Client: This site on the copper chaperone PCu(A)C mixes prolines, methionines and aromatic rings with charged and hydroxyl-bearing side chains. How should a binder cover the greasy parts while satisfying the polar ones?

The target is: MKHCVLVVTAAIAILGCHPSRGGSASSGPMSVSHAVVPASPSPTDASAFMLIDNRGSSPDSLTGVSSPDAELVMLHQTTEQGMDMVDGVAIPAGGRVLLAPGGYHLMLQGLTHRAAVGDTITVRLQFAQAEDVVVRAPVLRYTEAVEELPSH

The starting 93-residue minibinder is: SEEEEREKREILREYLELAEETIDYHERVARRKRNERLLRAVNRMKRRVEGLISSERARREYLRRLRHLSPEELGRKLFMILFGDSERLERAA

Here is the predicted structure of the unmutated complex.
Amino acid sequence: MKHCVLVVTAAIAILGCHPSRGGSASSGPMSVSHAVVPASPSPTDASAFMLIDNRGSSPDSLTGVSSPDAELVMLHQTTEQGMDMVDGVAIPAGGRVLLAPGGYHLMLQGLTHRAAVGDTITVRLQFAQAEDVVVRAPVLRYTEAVEELPSH
Amino acid sequence: SEEEEREKREILREYLELAEETIDYHERVARRKRNERLLRAVNRMKRRVEGLISSERARREYLRRLRHLSPEELGRKLFMILFGDSERLERAA
């Protein structure tokens, strides 16, 4: 259906992909998509996941994370040995990094409001080279949040 | 206080609902993909929570043993338990 491309190109061009329920934002070479916060039993603590694409020709790194909705945001990595805070994540030129269960992820502490399903949490990503990206991540039920993320 | 105890009951209830969703999701994945490692991990998690899911008396005793925790401390504890379980299931998948 090539004649439909002009009006609904994004929806048709992703045949075989789900319509995204996650947050997305772009700035310069960095594109963030599939941003989600799984619902949490804690009124103050939660995790966040997303996909980060570096569309630029230079390597970069995610070096800072913050949120106006939380007192503290930390970048963590889960390995066979457990969960450790990390200072940054390399993002190769033309590459991508997935923040998802079982790997890198964000931990939010001291949320200023309950992260209820239907709410959003705003996350700021700082890079070594690129401009900051600010993304709004919807709070979803666990299964919806996991299904939102690309294969992991 | 009574308000704190009410809040703790709500936090535990929310945790158990989310734990059940997590278990159900990964059980479906394990059976669809015939992933025995994941199914065993799911069953371990299920065994840890099933008494609390099905018994209000068990939930009251659980909160009584943790009465020294504030609602915020209980929420953080249960969040970390759920997150850790979720991580183990995702790694097994």

Consultant: The binder meets the site with its first and fourth helices. All structures and binding changes here come from a model's predictions of each variant's interface, not from measurement. Each variant carries binder mutations and is compared with the template, the best design so far.

Client: After p.Thr22Val, does the binder bind more or less avidly?

Consultant: More avidly, the prediction suggests, so this becomes the template. On the first helix, both threonine and valine rest against target Tyr142. Replacing a hydroxyl with a methyl keeps the shape and probably suits that ring better. Binder Tyr25 also gains contact with the ring, and binder His26 replaces Glu90 as a hydrogen-bond partner of that tyrosine.

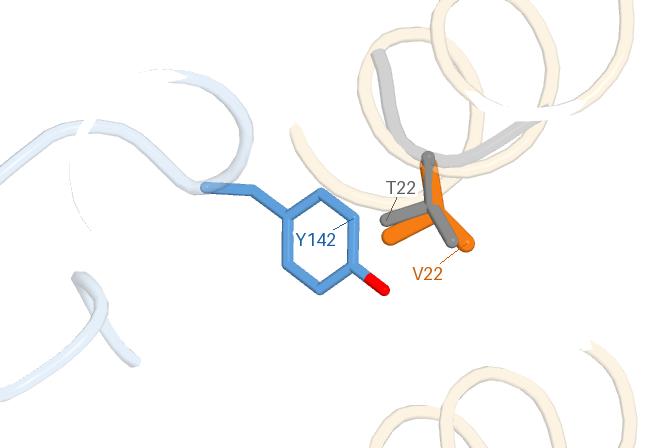
The p.Thr22Val site beside target Tyr142, with the old side chain gray, the new one orange and the target blue. Dashes in these pictures mark polar contacts in a single prediction; the text follows the consensus of the predictions, so the two can differ.

Client: Is the p.Arg28Leu + p.Leu78Pro version a better binder than the template?

Consultant: No, it is predicted to be far poorer. The old residues only graze target Thr143 and Pro41, respectively, and neither replacement makes lasting contact. Binder Leu18 also loses target Ala39 and Ser40. Proline may distort the fourth helix, though this variant doesn't separate the mutations.

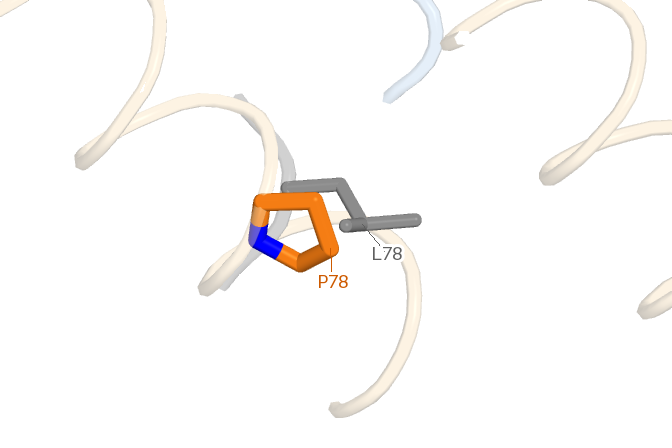
The p.Leu78Pro site, with no target residue near enough to draw.

Client: Does the p.Glu87Gln variant still hold onto the target as well as before?

Consultant: Yes, just as well in the model, and the template stays. On the fourth helix, glutamine keeps glutamate's hydrogen bonds to target Thr78 and the Gly102 backbone. It adds one to target His105, without evident benefit.

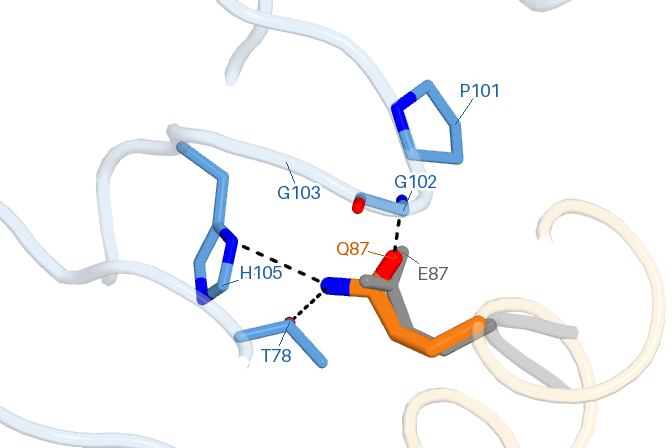
The p.Glu87Gln site with target Thr78, Pro101, Gly102 and His105.

Client: Does p.Glu21Ile + p.Glu87Gln improve recognition of the target?

Consultant: No, predicted recognition worsens. Since p.Glu87Gln alone is neutral, suspicion falls on the first-helix mutation. Binder Glu21 lies against target Arg141 and hydrogen-bonds to the Tyr142 backbone. Isoleucine touches that tyrosine, but its side chain cannot supply the bond.

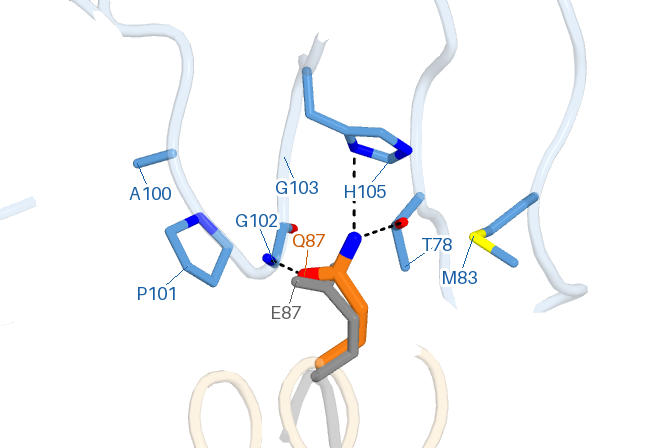
The p.Glu87Gln site with target Thr78, Met83, Pro101 and His105.

Client: Does binding survive p.Ser86Phe + p.Glu87His intact?

Consultant: No, it is expected to weaken. Binder Ser86 touches target Tyr142, and phenylalanine reaches Pro101 and Val146 too. Histidine still meets target Thr78 but loses glutamate's hydrogen bonds. Either the added bulk or the altered polar contacts could be responsible.

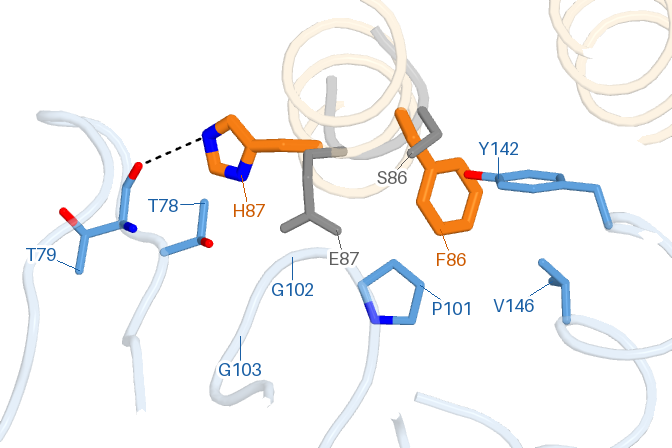
The p.Ser86Phe + p.Glu87His sites with target Thr78, Pro101, Tyr142 and Val146.

Client: Is binding more or less avid after p.Tyr25His?

Consultant: Apparently neither; computed binding is unchanged. The first-helix tyrosine spans target Tyr142, Thr143, Val146 and Glu147. The smaller histidine reaches only Tyr142 and Thr143, but a new hydrogen bond to the latter may compensate.

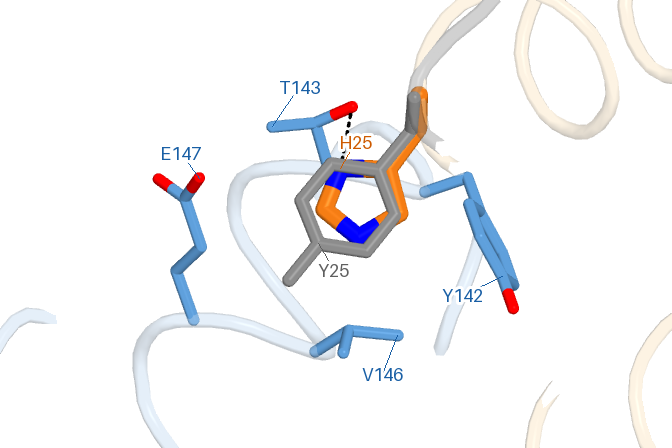
The p.Tyr25His site with target Tyr142, Thr143, Val146 and Glu147.

Client: Does p.Glu14Leu + p.Glu90Ala make a better binder than the template?

Consultant: Yes, it is the better binder by prediction, and both mutations join the template. On the first helix, leucine gives up a salt bridge to target Arg114 but nestles against that residue and Pro41. On the fourth, alanine keeps glutamate's contact with target Pro101. Nonpolar groups may suit these prolines better, though neither mutation can be credited alone. Binder Glu21 also shifts its hydrogen bonding from target Tyr142 to Thr143.

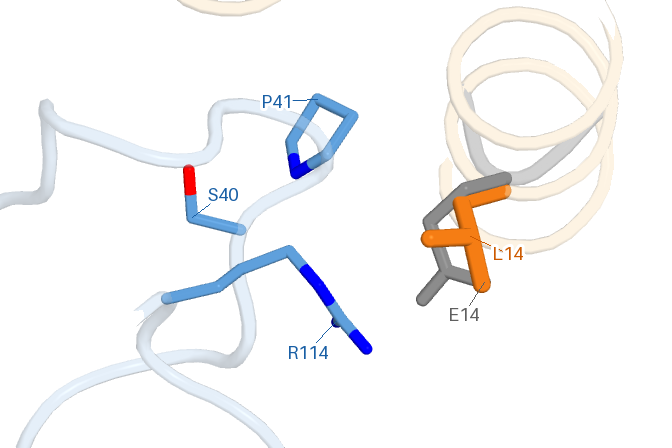
The p.Glu14Leu site with target Ser40, Pro41 and Arg114.

Client: With p.Glu17Asp, does the binder hold on as well as before?

Consultant: Yes, equally well, as modelled. This first-helix glutamate only brushes target Arg141, so the shorter aspartate, which makes no stable contact, probably has little to lose.

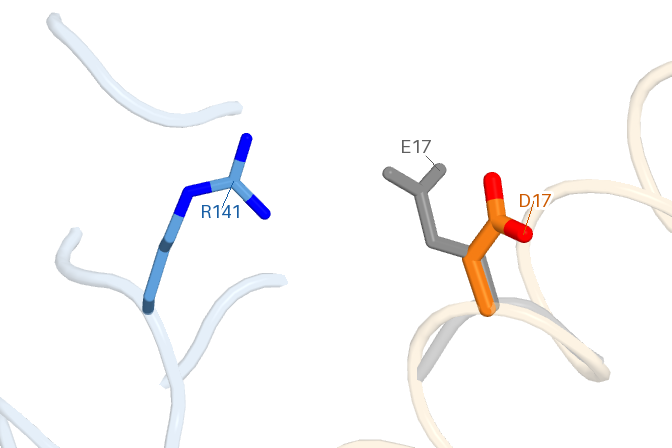
The p.Glu17Asp site with target Arg141.

Client: Does p.Glu72Gln confer improved recognition?

Consultant: No; predicted recognition is unaffected. The fourth-helix glutamate leans on target Thr44, whereas glutamine just skims Pro43 and Thr44. Neither the charge nor the closer contact seems necessary.

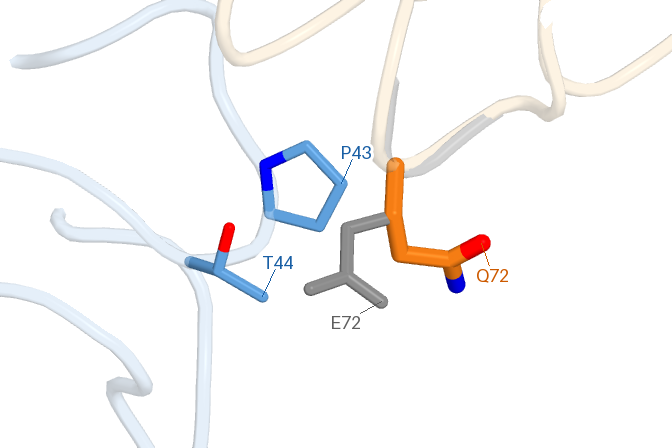
The p.Glu72Gln site with target Pro43 and Thr44.

Client: Does binding come through p.Arg28Ser intact?

Consultant: Yes, intact in the model. Serine loses arginine's glancing contact with target Thr143. That this first-helix arginine is dispensable strengthens the suspicion against proline in the earlier pair.

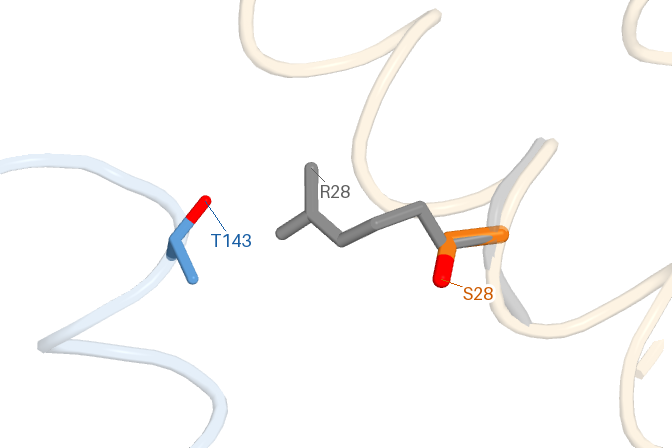
The p.Arg28Ser site with target Thr143.

Client: After p.Glu21Gln + p.Ala90Gly, is the target bound more or less avidly?

Consultant: Less avidly, according to the prediction. In this template, binder Glu21 forms a salt bridge with target Arg141 and hydrogen-bonds to Thr143; glutamine offers only a bond to the Tyr142 backbone. Glycine nearly loses alanine's contact with target Pro101 and may loosen the helix. Either mutation could contribute.

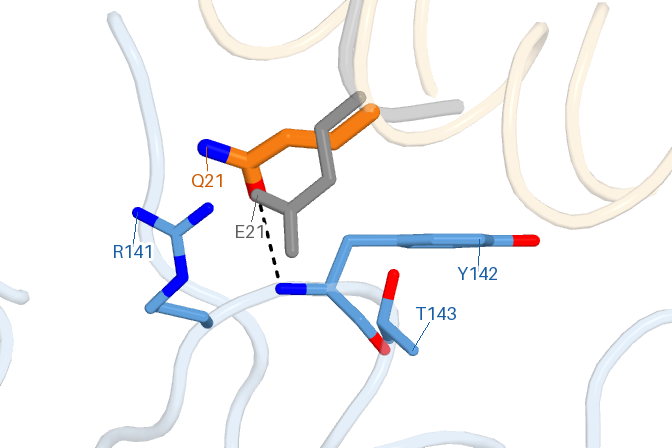
The p.Glu21Gln site with target Arg141, Tyr142 and Thr143.

Client: Is the p.Phe79Glu version a better binder than the template?

Consultant: No, it is computed to be poorer. This fourth-helix phenylalanine sits among target Pro41, Ser42, Asp45, Ala46 and Met107. Glutamate retains only Pro41 and adds a hydrogen bond to target Ser40. That probably cannot repay the lost packing and the cost of placing an acid near target Asp45.

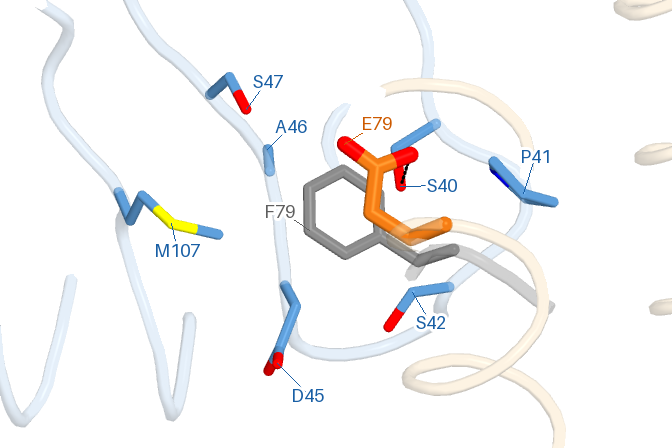
The p.Phe79Glu site with target Ser40, Pro41, Asp45, Ala46 and Met107.

Client: Does the p.Arg76Asn + p.Phe79Arg variant keep its hold on the target?

Consultant: No, its predicted hold is far weaker. On the fourth helix, asparagine trades a salt bridge with target Asp45 for hydrogen bonds to Ser42 and Thr44. Binder Arg79 bonds to target Ser47 and the Ala46 backbone but loses Met107. Burying a charge in place of the ring may be costly, though the mutations' effects aren't separated.

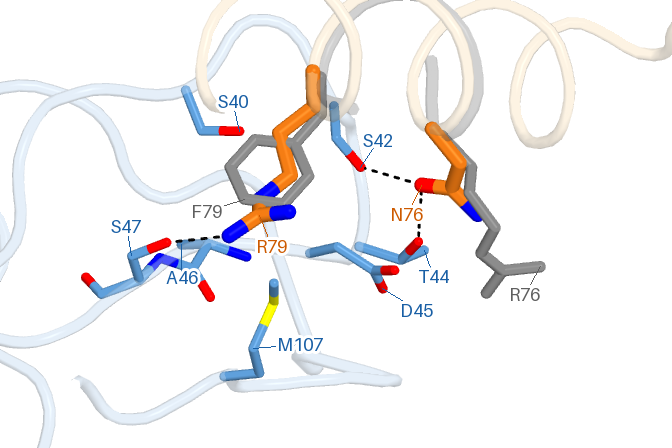
The p.Arg76Asn + p.Phe79Arg sites with target Ser42, Thr44, Asp45, Ser47 and Met107.

Client: Is recognition improved by p.Phe79Tyr + p.Glu87Leu?

Consultant: No, modelled recognition worsens greatly. Tyrosine gains hydrogen bonds to target Ala46 and Ser47 but leaves Pro41 and Ser42. Leucine touches target Thr78, Met83 and Pro101 without glutamate's hydrogen bonds, and binder Arg91 loses its bonds to the target backbone. The added hydroxyl may displace the ring, leucine may leave polar groups unsatisfied, or both.

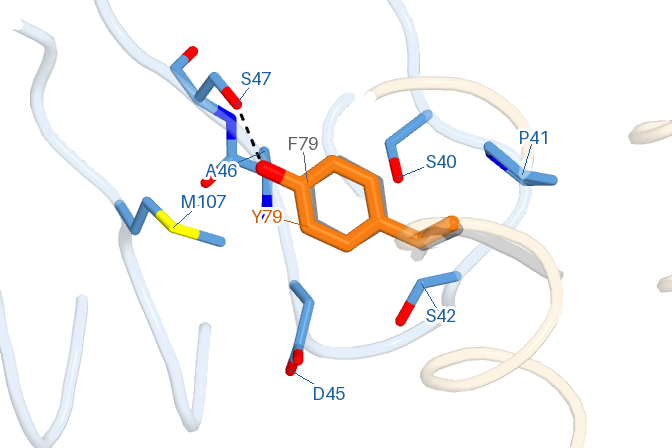
The p.Phe79Tyr site with target Pro41, Ser42, Ala46, Ser47 and Met107.

Client: Does binding survive p.Arg76Gly + p.Glu87Thr intact?

Consultant: Yes, it is predicted to. Glycine gives up the salt bridge to target Asp45, and threonine touches target Thr78 without glutamate's hydrogen bonds. Binder Phe79 shifts from target Pro41 and Ser42 toward Ser47. The contacts don't readily explain this tolerance, but it suggests those polar links are not essential.

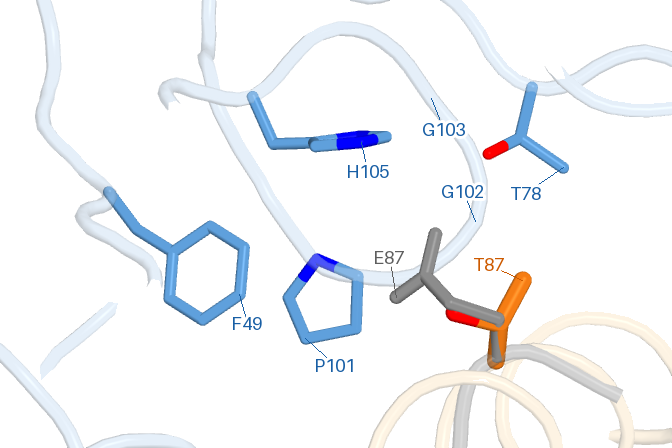
The p.Glu87Thr site with target Phe49, Thr78, Pro101 and Gly102.

Client: Does p.Leu14Ile make binding more or less avid?

Consultant: Neither, it seems from the model. Isoleucine drops leucine's contact with target Arg114 but keeps Pro41, so the proline may be the more relevant partner.

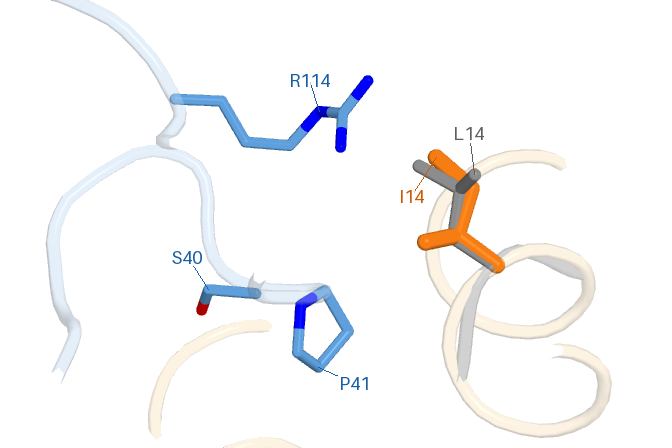
The p.Leu14Ile site with target Ser40, Pro41 and Arg114.

Client: Is p.Arg28Asn + p.Arg37His a better binder than the template?

Consultant: No, the predictions put them on par. Asparagine loses a faint contact with target Thr143, while binder position 37, on the second helix, has no lasting target contact with either side chain.

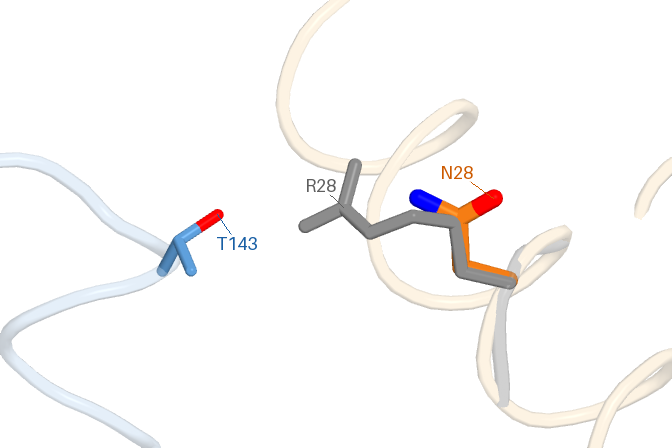
The p.Arg28Asn site with target Thr143.

Client: Which design comes out best overall?

Consultant: The one carrying p.Glu14Leu + p.Thr22Val + p.Glu90Ala. Its predicted binding is far better than the starting design's, and its interface is modelled with confidence.

Its sequence is: SEEEEREKREILRLYLELAEEVIDYHERVARRKRNERLLRAVNRMKRRVEGLISSERARREYLRRLRHLSPEELGRKLFMILFGDSERLARAA

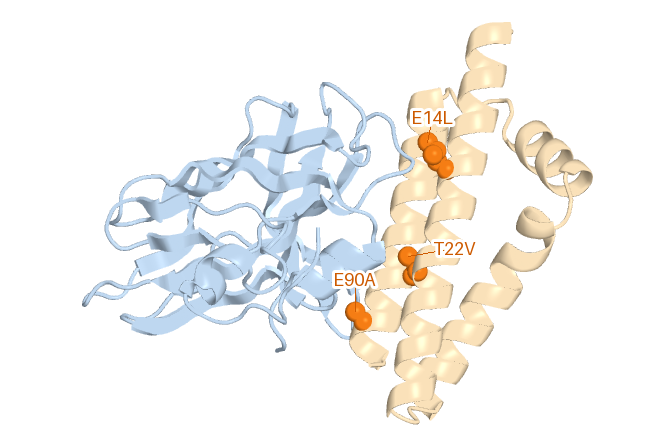
The final complex, with the target pale blue, the binder pale orange and the side chains changed from the start as orange spheres.

Client: So what does this target want from a binder?

Consultant: The predictions favor nonpolar contact with its rings: binder Val22 against target Tyr142, and binder Phe79 between target Pro41 and Met107. They also favor, as a pair, binder Leu14 at target Pro41 and binder Ala90 at target Pro101, with isoleucine serving as well as that leucine. The polar residue most worth keeping appears to be binder Glu21, facing target Arg141 and Thr143. Binder Leu18, Phe83 and Arg91 also make broad contact, but no variant tests them.

Binder positions 17, 25, 28, 37, 72, 76 and 87 tolerate at least some substitution. The predictions argue against charge at binder position 79 and, less directly, against losing the acid at 21 or placing proline inside the fourth helix. Extra hydrogen bonds are no guarantee: every replacement for binder Phe79 adds hydrogen bonding, yet every variant carrying one is predicted to bind less well.